Biochemist: The target is the dual-action ribosomal maturation protein DarP, from Neisseriales.

Target sequence: MSDPKQHGQDEPISKSQRKRDVEARQDLGEELVNLSVDTLKKMNLPEDLFQAIRDCKRFTAHGAIKRQKQYIGKLMRDVDPEPIEKHLSVLKGESNEHNAWLHLLERWRERLLTDDAMLPTFLADFPGADVQLLRTLIRNARKEKLENKPPKSSRTLFQAMKEVIPEPGVPKRQNDSEDEEA

Starting minibinder: ESITISQLYALARKIMEALGGDLDDVYEFWADFDAEEYEDLSNEEKIEKLKKEIKEFLEEKKKQ

The predicted pose of the binder on its target:
Amino acid sequence: MSDPKQHGQDEPISKSQRKRDVEARQDLGEELVNLSVDTLKKMNLPEDLFQAIRDCKRFTAHGAIKRQKQYIGKLMRDVDPEPIEKHLSVLKGESNEHNAWLHLLERWRERLLTDDAMLPTFLADFPGADVQLLRTLIRNARKEKLENKPPKSSRTLFQAMKEVIPEPGVPKRQNDSEDEEA
Amino acid sequence: ESITISQLYALARKIMEALGGDLDDVYEFWADFDAEEYEDLSNEEKIEKLKKEIKEFLEEKKKQ
Repeated sequence: MSDPKQHGQDEPISKSQRKRDVEARQDLGEELVNLSVDTLKKMNLPEDLFQAIRDCKRFTAHGAIKRQKQYIGKLMRDVDPEPIEKHLSVLKGESNEHNAWLHLLERWRERLLTDDAMLPTFLADFPGADVQLLRTLIRNARKEKLENKPPKSSRTLFQAMKEVIPEPGVPKRQNDSEDEEA
Repeated sequence: ESITISQLYALARKIMEALGGDLDDVYEFWADFDAEEYEDLSNEEKIEKLKKEIKEFLEEKKKQ
């Protein structure tokens, strides 16, 4: 360390900027600990980092976990963070889209069950839907509620709507011939 | 490819017609239909279960 290497626009890094950089690597390492082992395998992490994360997952004592997370943060200094940050961003986006899709299904089910005018609106937005099935399920779900029965048809309606309202980002092109015309 | 709920419904209508049931029989049968009982079945198992349940439904209806 007696002779610092200088390359191009290397300005002296302030102590505050260096501290923020270390904290960012610590935070990134901690996010990795929360991922499943299967997800971590897909990220092509260095073996020593991967093993350190697996060890952290096995620890139960709070102090051991904290020290291991600090060690992981140190290992993160030698790793290019950009591919890791990109992968984490994709994973977070997929989770948000899935939850939004479930909420959309719940809202449509409630609308269909409470307002007869909503079925034509739904069919206009989702013309692949089976109108005869939906009418049967709506009729039966309303009857279940009136008779205080288990909500079998209401649950079936939710599942049928999953078949009609595609989940964002889920590939369904196995049966799709759209690309033939292009 | 997994058989959809809509495809099962269409099949149920065809089976009901073939066995002498009408559309009211389809509505009645489907009121007790539980999609969760079909969820983990193979396509062949789904078809056989549906056929069996419709036959049983119509036999029970004849006793009335």

Structural biologist: The structures and binding effects here are all computed, and would take experiments to confirm.

Biochemist: True or false: the binder substitution A31R would favor binding.

Structural biologist: False; it is predicted to disfavor binding. A small side chain in helix 2 becomes long and positive, but neither version has a reliable position on the target, so contacts can't explain the loss. The starting design remains the parent.

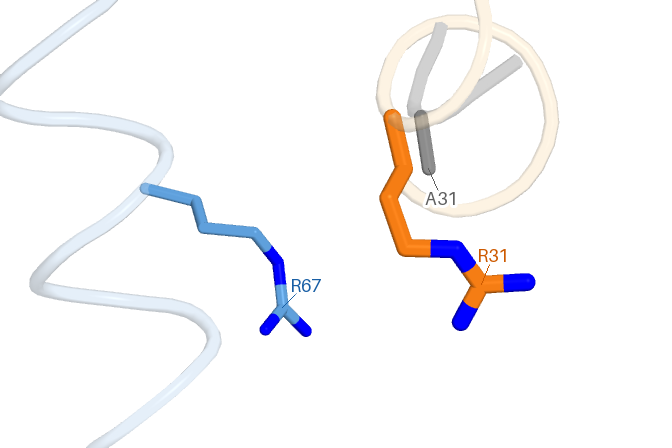
A31R near target R67, with the parent overlaid on the mutant's pose, the old side chain gray, the new one orange and target residues blue. Each close-up shows one of several predicted models, with close polar atoms joined by dashes; a bond that most other predictions lack is treated as absent in the text.

Biochemist: What are E1R and Y9D together likely to do to binding?

Structural biologist: Likely diminish it. The binder's first residue reverses charge, and helix 1 trades an aromatic ring for a short acid. The docking stays uncertain, and I can't separate their effects.

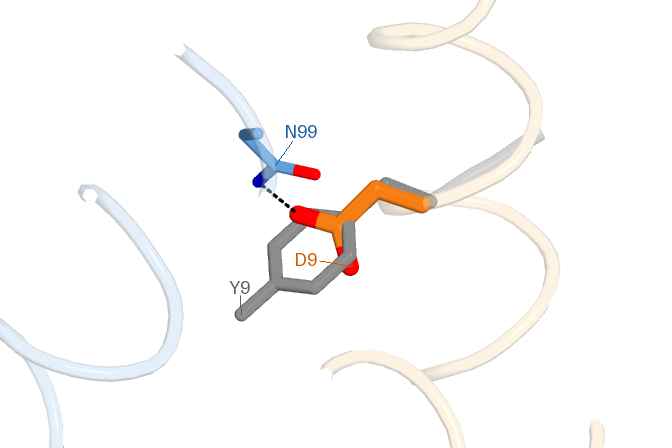
Y9D with target N99, the parent overlaid on the mutant's pose.

Biochemist: Is A31H a gain or a loss, in your view?

Structural biologist: A predicted loss. Histidine, like arginine, adds bulk and polarity to helix 2, again with no dependable contacts to interpret.

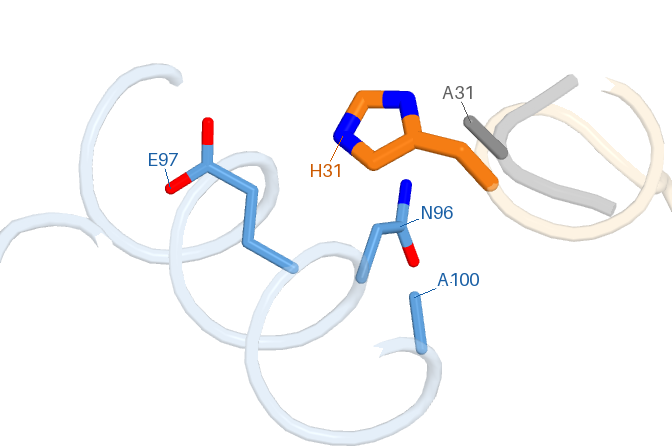
A31H in overlay, with target N96, E97 and A100.

Biochemist: Can I order S6N with D34E without worrying about losing binding?

Structural biologist: No, binding is expected to drop. A polar side chain in helix 1 grows and a loop acid lengthens, but the binder still finds no definite site.

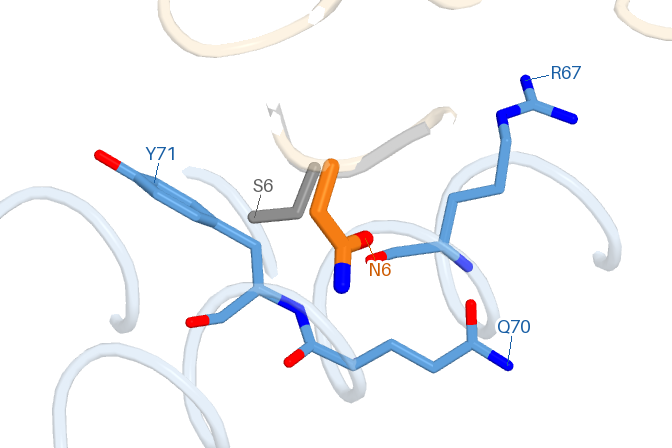
S6N in overlay, with target R67, Q70 and Y71.

Biochemist: Suppose I introduce F33L and E39D. What happens to binding?

Structural biologist: Predicted binding decreases. A binder loop loses an aromatic ring and an acid in helix 3 shortens. The placement is too doubtful to say which matters.

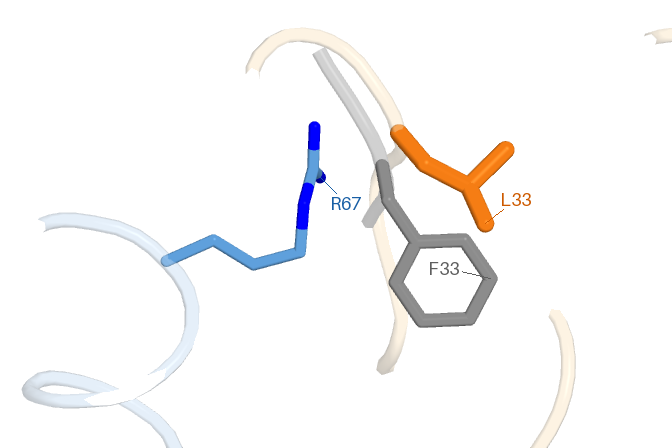
F33L in overlay, with target R67.

Biochemist: True or false: Y9F with R13Y would favor binding over the parent.

Structural biologist: False; the pair is computed to disfavor it. Helix 1 loses a hydroxyl at one position and swaps a positive charge for a ring at the other, with no trustworthy interface emerging.

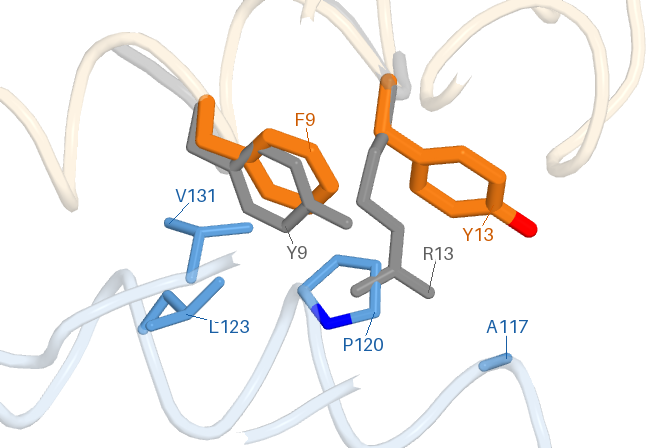
Y9F and R13Y in overlay, with target A117, P120, L123 and V131.

Biochemist: What's I5V likely to do?

Structural biologist: Likely weaken binding. Valine keeps this helix 1 position branched and hydrophobic but is a carbon smaller. Without a settled pose, I can't point to any lost packing.

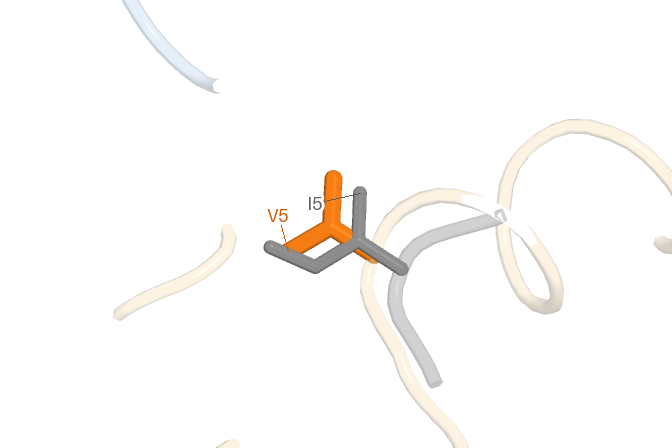
I5V in overlay, with no target residue close enough to draw.

Biochemist: Is the I5W and Y27T mutant a gain or a loss?

Structural biologist: A loss, by prediction. Helix 1 gains a bulky ring while helix 2 gives one up, and how the binder meets the target remains unresolved.

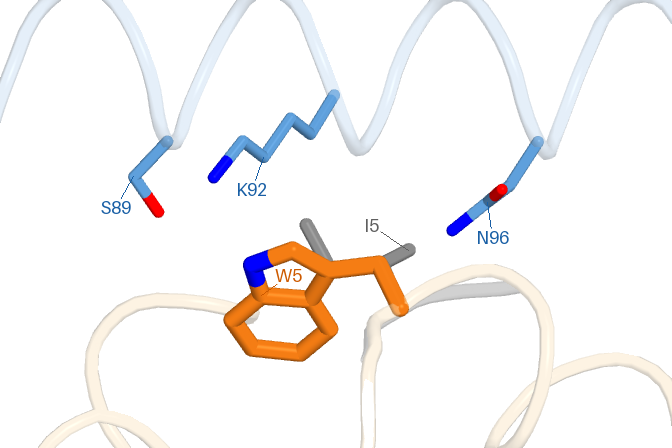
I5W in overlay, with target S89, K92 and N96.

Biochemist: Can I combine I5E, Y9V and D32W without losing binding?

Structural biologist: No, modelled binding falls. Helix 1 gains an acid and loses a ring, while an acid in helix 2 becomes tryptophan. There are no credible contacts to say why it falls.

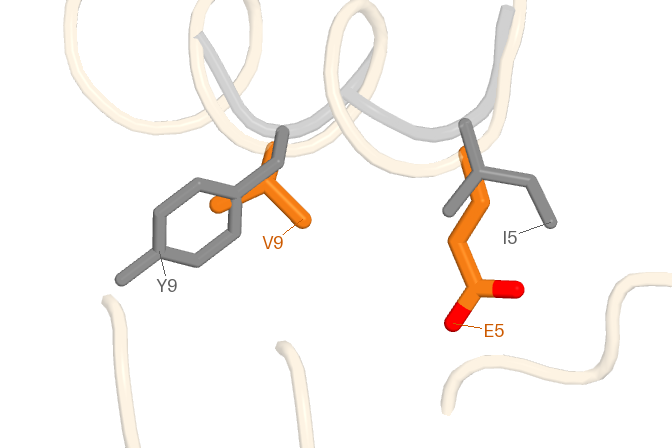
I5E and Y9V in overlay, with no target residue near enough to show.

Biochemist: What happens if I introduce A35P?

Structural biologist: Binding is predicted to decrease. Proline lacks a backbone amide hydrogen and might disturb helix 3, though that is only inference, since neither version docks convincingly.

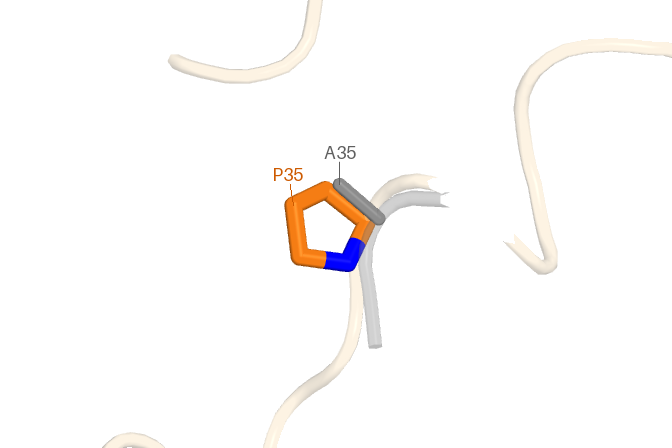
A35P in overlay, with no target residue within drawing range.

Biochemist: True or false: Y9F with Y27E would favor binding.

Structural biologist: True, according to the prediction, and the binder now takes a well-defined position. Its F9, in helix 1, rests against target Q132, L133 and T136, while its E27, in helix 2, forms a salt bridge with target R139. A nonpolar ring plausibly suits the patch around that leucine, and an acid complements the arginine. Neither substitution is tested alone, and Y9F loses when paired with R13Y, so the credit belongs to the pair. This mutant becomes the parent.

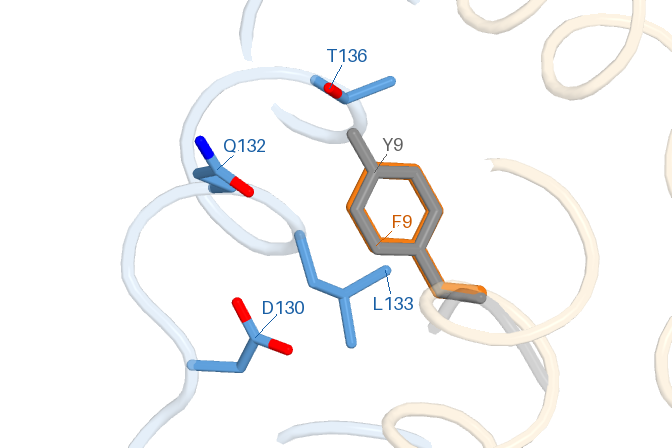
Y9F with target D130, Q132, L133 and T136.

Biochemist: What's I5K likely to do to this parent's binding?

Structural biologist: Likely diminish it greatly. The parent's I5 nestles among target L133, T156, Q159, A160 and E163, with a backbone hydrogen bond to E163. With lysine, the defined pose disappears. Burying a charge in that partly hydrophobic site probably costs more than the nearby acid can repay. The parent keeps I5.

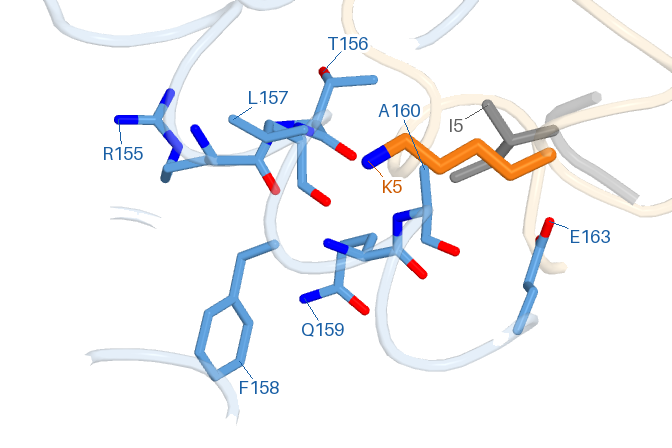
I5K laid onto the parent's pose, with target residues including T156, Q159, A160 and E163.

Biochemist: Are A10R, L23E and A31R together a gain or a loss?

Structural biologist: A predicted gain. In helix 1, binder A10 has no lasting contact, whereas R10 reaches target D130 in a salt bridge. Binder position 23, in helix 2, has no steady partner either way. Binder A31 only grazes target N140, E144 and S153; R31 hydrogen-bonds to N140 and lies against both it and target K143, despite the lysine's like charge. Elsewhere, binder F33 gains packing with target T136's neighbor across the site, T156, and binder W30 loses its packing with T136 itself.

A31R alone is unfavorable in the starting design, so it may help only once the binder is seated, or its companions may supply the gain. All three carry forward.

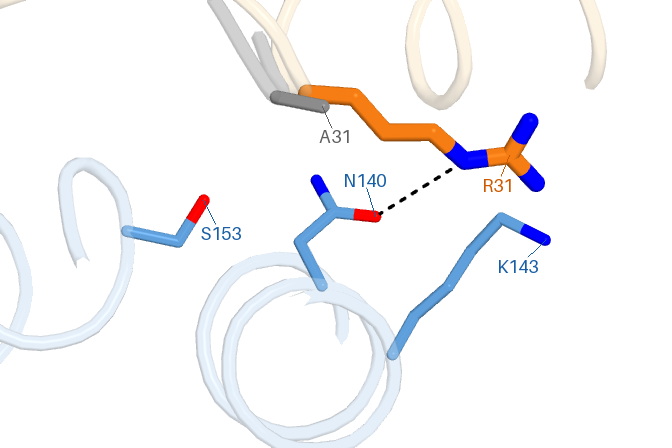
A31R with target N140, K143 and S153.

Biochemist: Can I order R13I without losing binding?

Structural biologist: Yes, binding is expected to improve. Binder R13, in helix 1, hydrogen-bonds to target Q132, which isoleucine merely brushes. However, binder R10 picks up a hydrogen bond to Q132, and binder W30 regains its contact with target T136. Removing one arginine may free the other, a helical turn away, to take over its partner. I13 joins the parent.

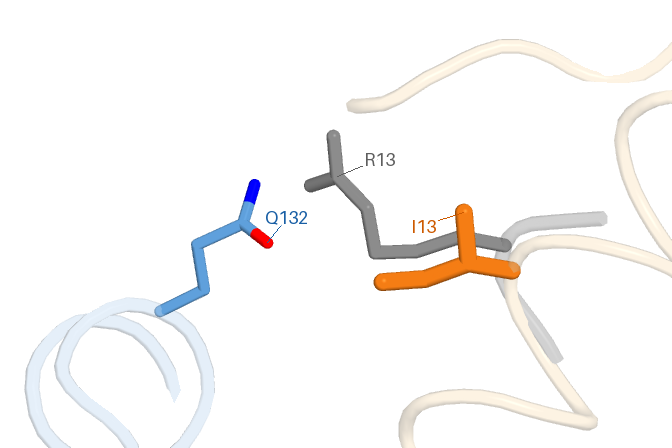
R13I with target Q132.

Biochemist: Suppose I introduce S6Q, Q7L and A35K. What happens?

Structural biologist: Computed binding decreases. Binder S6, in helix 1, sits against target D130 and hydrogen-bonds to it. Glutamine instead bonds to the backbone of target G128 and D130, and leans on D130 and L133. Binder position 7 makes no steady contact in either form, and position 35, in helix 3, just shifts a glancing touch from target T156 to Q159. Serine may be the better fit, but the contacts don't clearly explain the loss, and any of the three could be responsible. The parent stands.

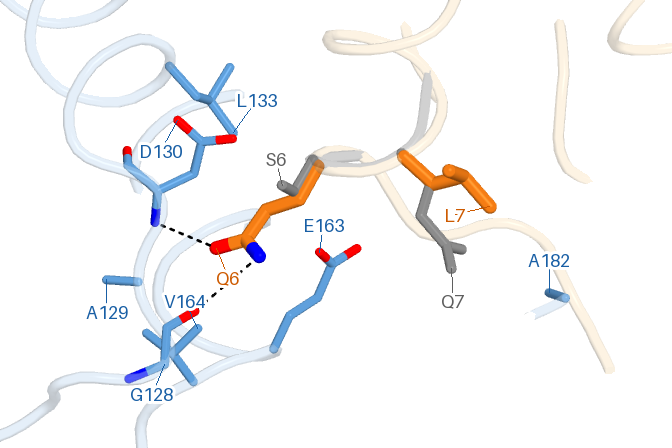
S6Q and Q7L with target residues including G128, D130 and L133.

Biochemist: True or false: S2P with W30F would favor binding.

Structural biologist: True, as modelled. Binder position 2, in a loop, has no stable target contact before or after. In helix 2, binder W30 presses against target T136 and L137, whereas the smaller F30 only skims L137, N140 and S153. A salt bridge from binder E36 to target R155 also goes, so the contacts don't account for the gain. Proline might stiffen the loop, or phenylalanine might ease crowding, but neither is tested separately. Both are kept.

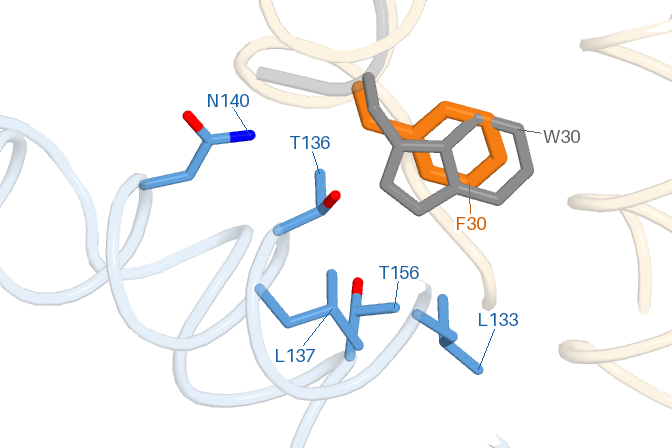
W30F with target L133, T136, L137, N140 and T156.

Biochemist: Which design comes out best overall?

Structural biologist: That last mutant, which carries S2P, Y9F, A10R, R13I, L23E, Y27E, W30F and A31R. It is predicted to bind far better than the starting design, through a confidently modelled interface.

Its sequence: EPITISQLFRLAIKIMEALGGDEDDVEEFFRDFDAEEYEDLSNEEKIEKLKKEIKEFLEEKKKQ

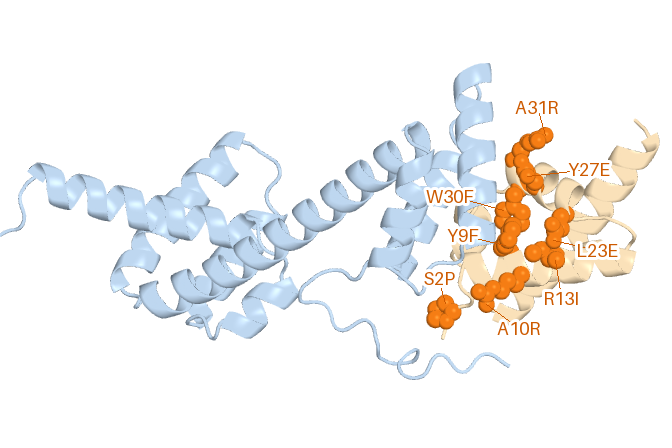
The final complex, with the target pale blue, the binder pale orange and side chains that differ from the start as orange spheres.

Biochemist: So what does this target want from a binder?

Structural biologist: The predictions favor hydrophobic packing against the target's helices, flanked by matched polar groups. Binder I5 supplies an aliphatic side chain for the site around target L133, T156 and A160, and binder F9 lays a nonpolar ring across target Q132, L133 and T136. Binder T4 and F33 extend the packing to target E163 and T156, respectively.

Around that center, the favored design meets target D130 with a small hydrogen-bonding side chain at binder position 6 and a positive one at 10. It offers target R139 an acid at binder position 27, and target N140 a long hydrogen-bond donor at 31, although that arginine sits close to target K143. Several of these arrive in combination, so their individual worth is uncertain.

The predictions also prefer isoleucine to arginine at binder position 13, and P2 with F30 to S2 with W30, even though those positions give up direct contacts. They argue against combining S6Q, Q7L and A35K, and most strongly against putting lysine's charge in place of the hydrophobic I5.